Side-chain replacements in a minibinder directed at a Lactobacillus DUF2479 protein

The target is a DUF2479 domain-containing protein from Lactobacillus, and the sequence used may represent a single domain of it: MADLILSTNKAYSNAELIRVRQDDYGQTITALITDKTNSPIDLSKAEVSFNVKDWSGDVISDKATGDVSGNATYAINKSVALATGSAWFEIKNNDQKVATQSFWIQVMEAAEKVVQMADPFGGVSTN

Its binding site combines strands and loops, with aromatic side chains lying among polar and charged ones. The starting design, a 63-residue minibinder, meets this surface with a helix, three strands and adjoining loops: SLRRITIAAVKRVEPNIEVLYVMIDDDKANPKIIEIALRVRSTLTGEPYYIIFNHVRQPGEHN

All structures and outcomes described here are computational predictions, untested by experiment. Each candidate carries one or more replacements in the binder and is compared with the reference, the best design up to that point.

The first candidate combines I to M at position 5, M to E at position 23, D to L at position 25 and Q to N at position 58, and seems to hurt predicted binding. In the reference, binder I5 rests on target F121, M23 on target W55, D25 forms a salt bridge with target K53, and Q58 hydrogen bonds to the backbone of target G123. The candidate has no reliable pose. Removing a charge pair and placing a carboxylate beside tryptophan could both be costly, but the replacements cannot be judged separately.

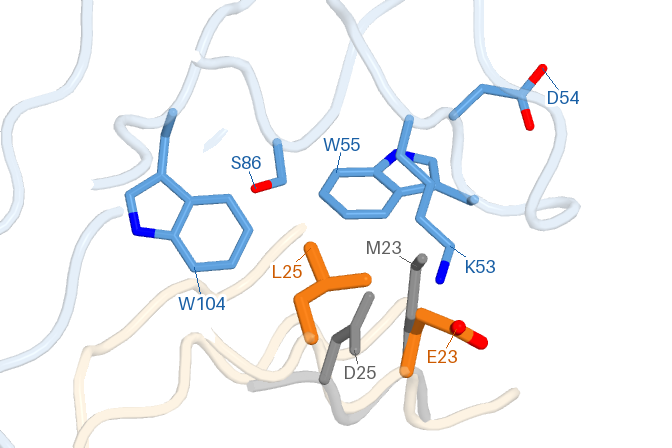
M to E at position 23 and D to L at position 25 are overlaid on the reference pose near target K53 and W55, with old side chains gray, new ones orange and target residues blue. Here and below, any dashes link polar atoms that lie close in one sampled model; the text follows the consensus of the predictions, so the two can differ.

For I to K at position 5 with A to G at position 29, the prediction is reduced binding. Binder I5 lies against target F121, while A29, in a loop, nestles among target T8, T100 and Q101. The new contacts are uncertain. Glycine removes a methyl group and may loosen the loop, although the lysine could also contribute.

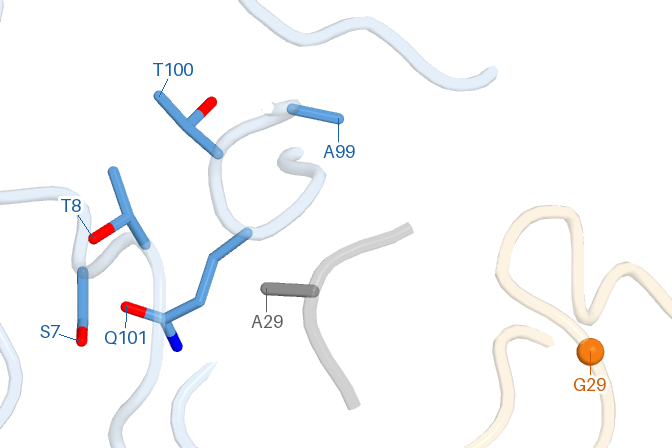
A to G at position 29 is overlaid on the reference pose near target T8, T100 and Q101.

As a result of I to M at position 52, predicted affinity is lost. Binder I52, in the third strand, packs against target L17, W104, V114 and Q116, and its backbone pairs with target V115 and M117. With methionine, the binder cannot be placed confidently. Since both residues are hydrophobic, the site probably depends on shape, favoring a branched, strand-forming side chain over a flexible one.

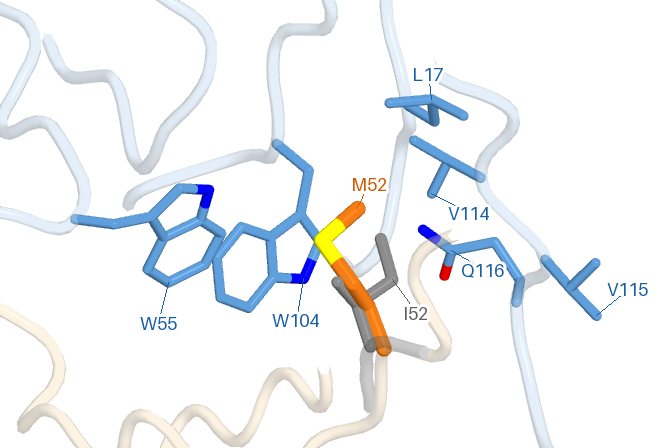
I to M at position 52 is shown among target L17, W104, V114 and Q116.

Against the reference, I to E at position 5 is expected to tie on binding. This helix position packs against target F121 with either residue, suggesting that the methylene groups of glutamate supply enough contact with the ring. The reference is kept.

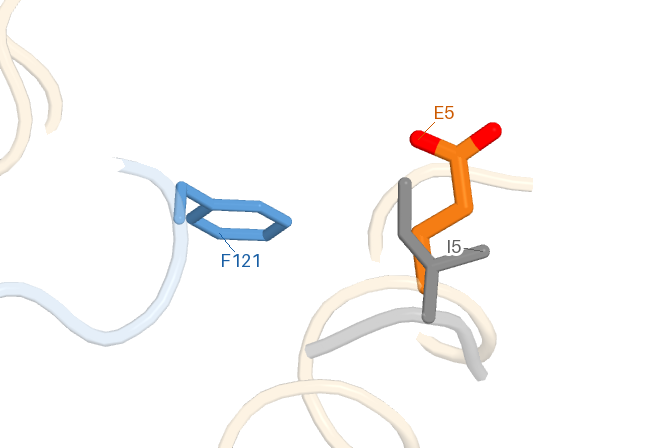
I to E at position 5 is shown beside target F121.

As far as modelled binding goes, E to K at position 35 is neutral. Binder E35, in the second strand, hydrogen bonds to target S86 and S102 and leans on target W104. Lysine touches all three without those bonds, while small contacts shift elsewhere. Neither the negative charge nor the hydrogen bonds appear essential, and the reference again stands.

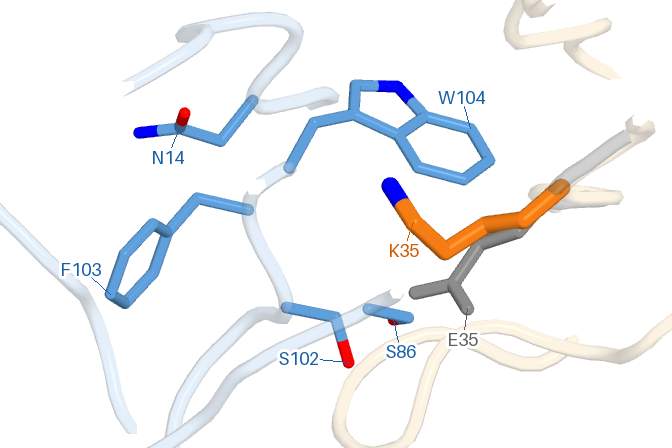
E to K at position 35 is shown with target S86, S102 and W104.

Together, K to E at position 28, I to V at position 33, Y to F at position 49 and H to R at position 55 seem to hurt predicted binding severely. In the reference, these positions contact, respectively, target W88, target Y12, target K113 and V115, and target D119 and F121. Charge alone would recommend two of the replacements, since binder K28 lies near target K53 and binder H55 hydrogen bonds to an aspartate. No dependable pose emerges, however, and the old contacts do not explain the loss.

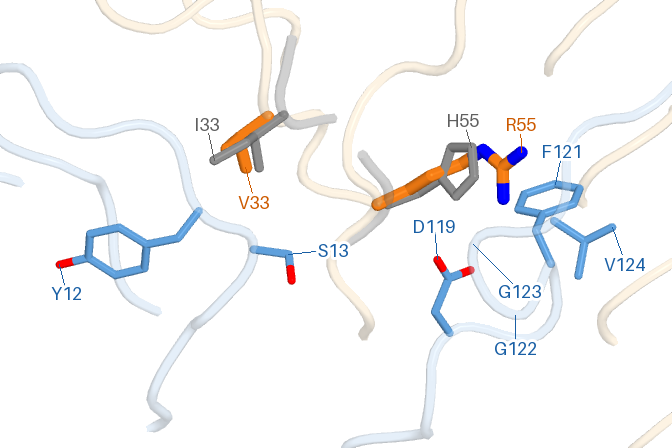
H to R at position 55 and I to V at position 33 are overlaid on the reference pose near target Y12, D119 and F121.

For D to Y at position 27 with A to Q at position 29, the computed result is weaker binding. Binder D27 touches target Q101 and hydrogen bonds to the backbone of target S102, and binder A29 fits against target T8, T100 and Q101. Larger side chains may crowd this loop, although their placement is unresolved.

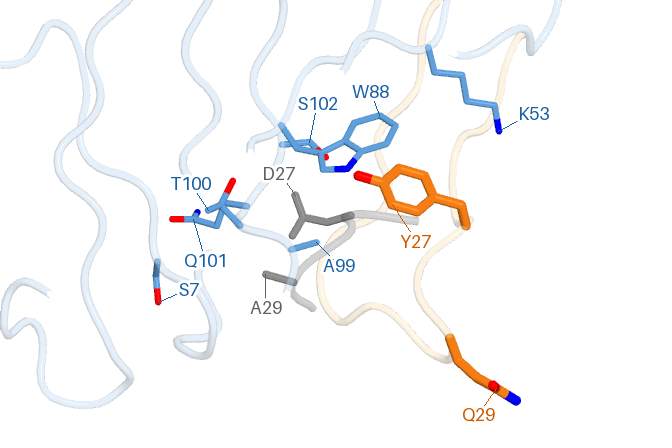
D to Y at position 27 and A to Q at position 29 are overlaid on the reference pose near target T100, Q101 and S102.

With I to V at position 33 and I to A at position 34, predicted affinity rises greatly, and this candidate becomes the reference. In the second strand, binder I33 packs against target Y12, whereas valine only grazes target A11 in this model. Position 34 has no consistent target contact with either residue. Elsewhere, binder L2 gains contact with target F121, and binder K28 a backbone hydrogen bond to target S102. The local contacts do not explain the gain, which may reflect a change in how the binder folds or seats itself.

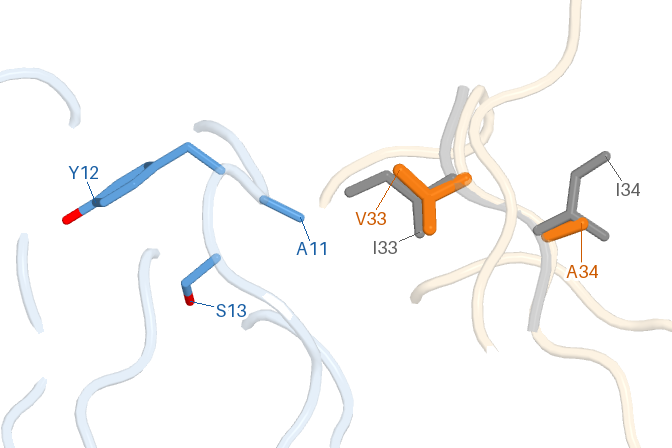
I to V at position 33 and I to A at position 34 are shown near target A11, Y12 and S13.

Against this reference, L to R at position 2 with Y to D at position 49 is expected to lose heavily. Binder L2 covers target F121 from the helix, and binder Y49 lies across target K113 and V115 from the third strand. No trustworthy pose remains. Both replacements exchange a packing surface for a charge, which probably outweighs any attraction between aspartate and the target lysine.

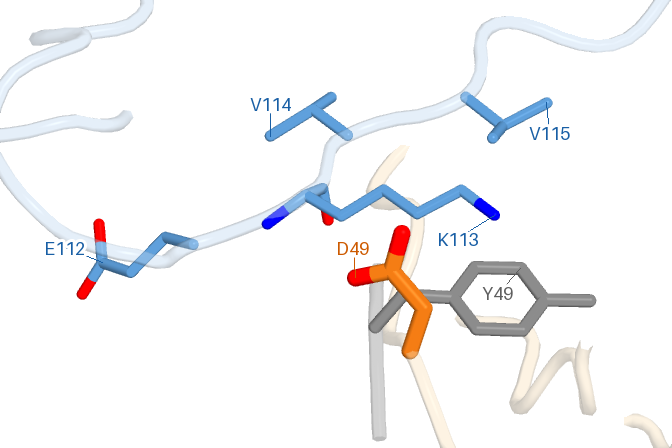
Y to D at position 49 is overlaid on the reference pose near target K113 and V115.

For predicted binding, the combination of K to S at position 28, I to W at position 36, Y to V at position 49 and I to Y at position 52 is strongly detrimental. The new arrangement is uncertain. Shortening binder K28 and Y49 may sacrifice packing on target W88, K113 and V115. Binder I36 only brushes target W104, but I52 already packs against it, so two added aromatic rings could overfill that region.

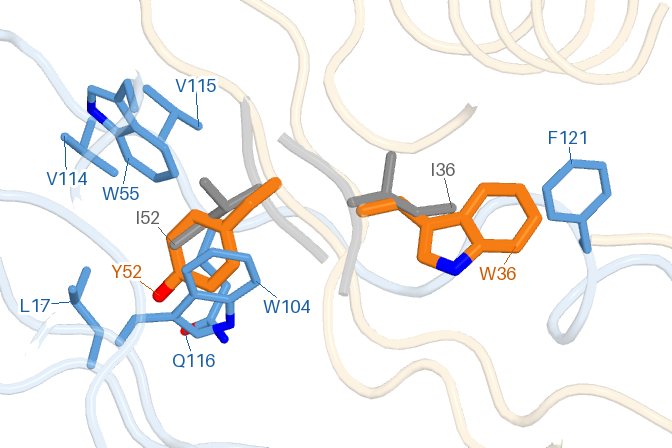
I to Y at position 52 and I to W at position 36 are overlaid on the reference pose near target L17, W104 and V114.

Taken alone, Y to S at position 50 appears to weaken modelled binding. Binder Y50 packs against target W55, E112 and V114 while its backbone pairs with target K113 and V115. Serine preserves the pairing and hydrogen bonds to target E112, but gives up the packing. The aromatic ring seems to be worth more than this bond and the contacts gained elsewhere.

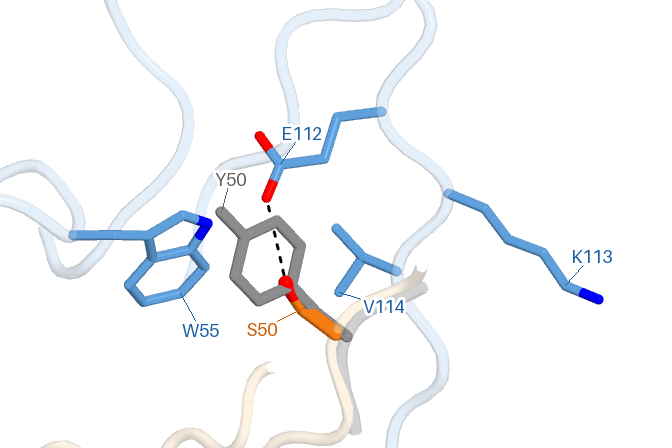
Y to S at position 50 is shown with target W55, E112 and V114.

For E to L at position 35, the prediction is enhanced binding, and the replacement is carried forward. Leucine gives up the hydrogen bonds to target S86 and S102 and packs against target S102 and W104. Binder D25 and F53 also gain packing on target K53 and M117, respectively. Because glutamate and lysine fare alike here, the benefit plausibly comes from covering the tryptophan without having to strip water from a charge of either sign.

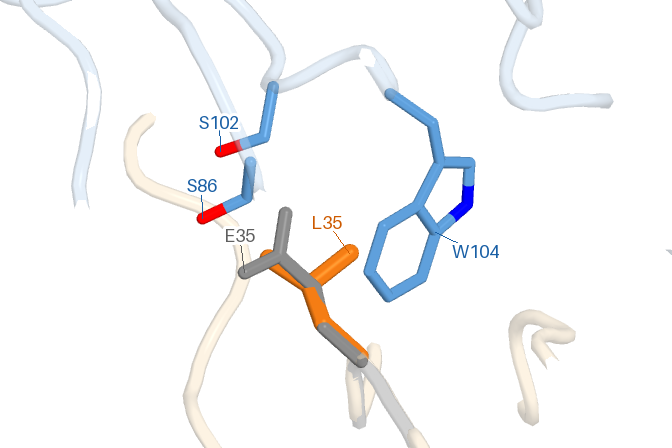
E to L at position 35 is shown with target S86, S102 and W104.

As a result of I to K at position 5, R to Q at position 12, V to I at position 33 and N to D at position 54, predicted affinity is gained, and all four enter the reference. Binder K5 keeps the contact with target F121, Q12 loses a marginal one with target P120, and the restored I33 packs against target K10 and Y12. Binder N54 hydrogen bonds to target W104, whereas aspartate forms a salt bridge with target K10, touches target S13 and A15, and hydrogen bonds to the backbone of target N14 and A15. A lysine and backbone amides suit a carboxylate, making this an attractive explanation, though no candidate isolates it.

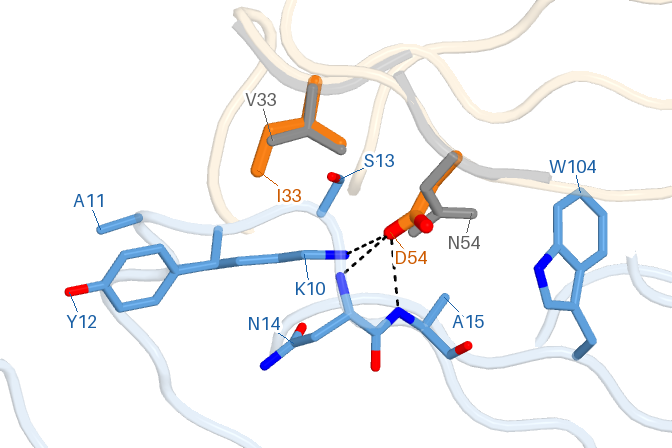
N to D at position 54 and V to I at position 33 are shown with target K10, Y12, N14 and A15.

Against the reference, N to S at position 30 likely ties on predicted binding, and is not retained. Binder N30 touches target K10 and hydrogen bonds to its backbone, while serine merely skims target A11. This loop contact may be dispensable, or offset by new packing of binder D27 on target S102 and binder I52 on target W55.

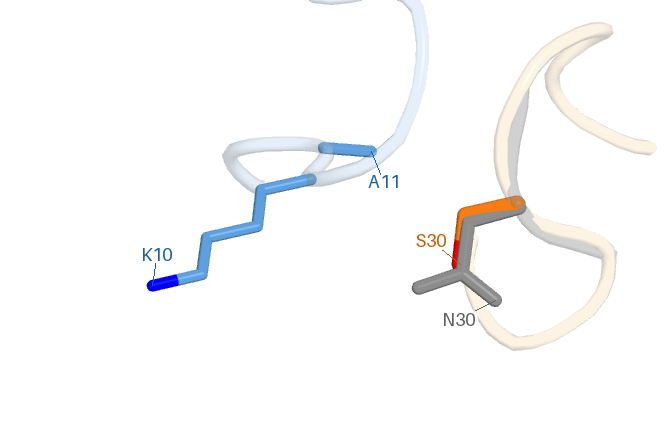
N to S at position 30 is shown beside target K10 and A11.

In terms of computed binding, D to Q at position 27 with A to G at position 29 is highly detrimental. Glutamine still touches target K10 and Q101, but lacks the aspartate's salt bridge to target K10 and its hydrogen bond to the target S102 backbone. Glycine loses the packing on target T8, T100 and Q101, and binder K28 also loses its backbone bond to target S102. The loop appears to slacken its hold, though the share of each replacement is unknown.

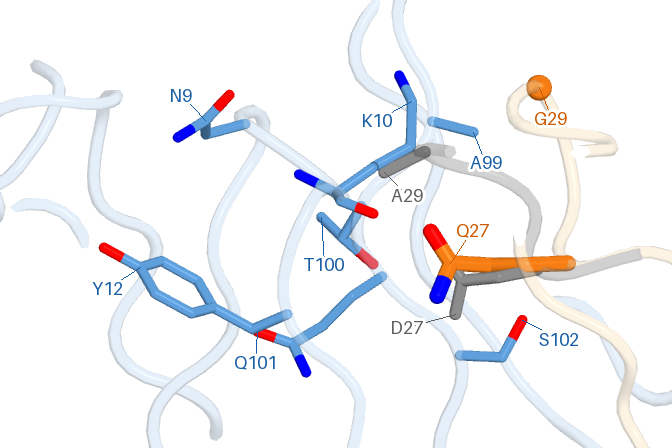
D to Q at position 27 and A to G at position 29 are shown with target K10, T100, Q101 and S102.

Pairing D to H at position 27 with I to V at position 52 seems to harm predicted binding greatly. No reliable pose is obtained. Histidine lacks the negative charge that pairs with target K10, and valine, though branched like isoleucine, may underfill the space among target L17, W104 and V114. Either or both could be responsible.

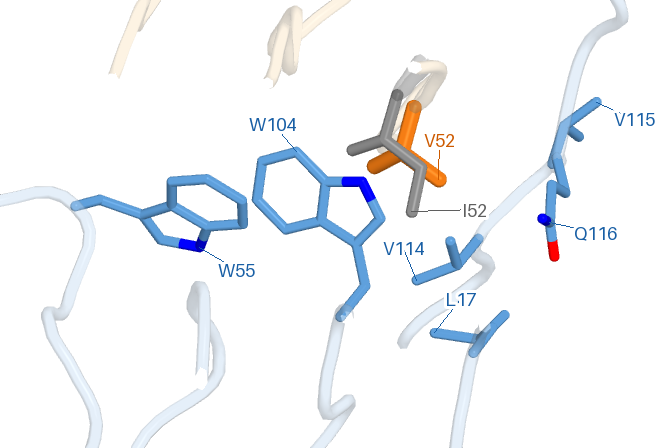
I to V at position 52 is shown among target L17, W104, V114 and Q116.

The best design overall carries I to K at position 5, R to Q at position 12, I to A at position 34, E to L at position 35 and N to D at position 54. Its interface is modelled with confidence, and it is predicted to bind far better than the start: SLRRKTIAAVKQVEPNIEVLYVMIDDDKANPKIALIALRVRSTLTGEPYYIIFDHVRQPGEHN

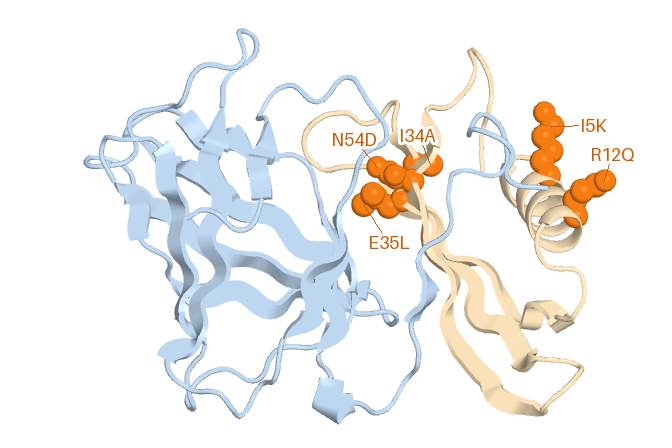
The final complex is shown with the target pale blue, the binder pale orange and side chains that differ from the start as orange spheres.

The predictions favor a binder whose third strand pairs with the target backbone from K113 to M117, presenting tyrosine at position 50 to target W55 and isoleucine at position 52 to target L17, W104 and V114. They prefer leucine to a charged residue at position 35. Combined replacements give less direct support to aspartates at positions 27 and 54 near target K10, alanines at positions 29 and 34, and tyrosine at position 49. The binder's helix covers target M117, P120 and F121, with position 5 tolerating charge, while loop position 30 accepts serine. The predictions argue against reshaping position 52, removing the ring at position 50, or replacing binder D27 and A29 together.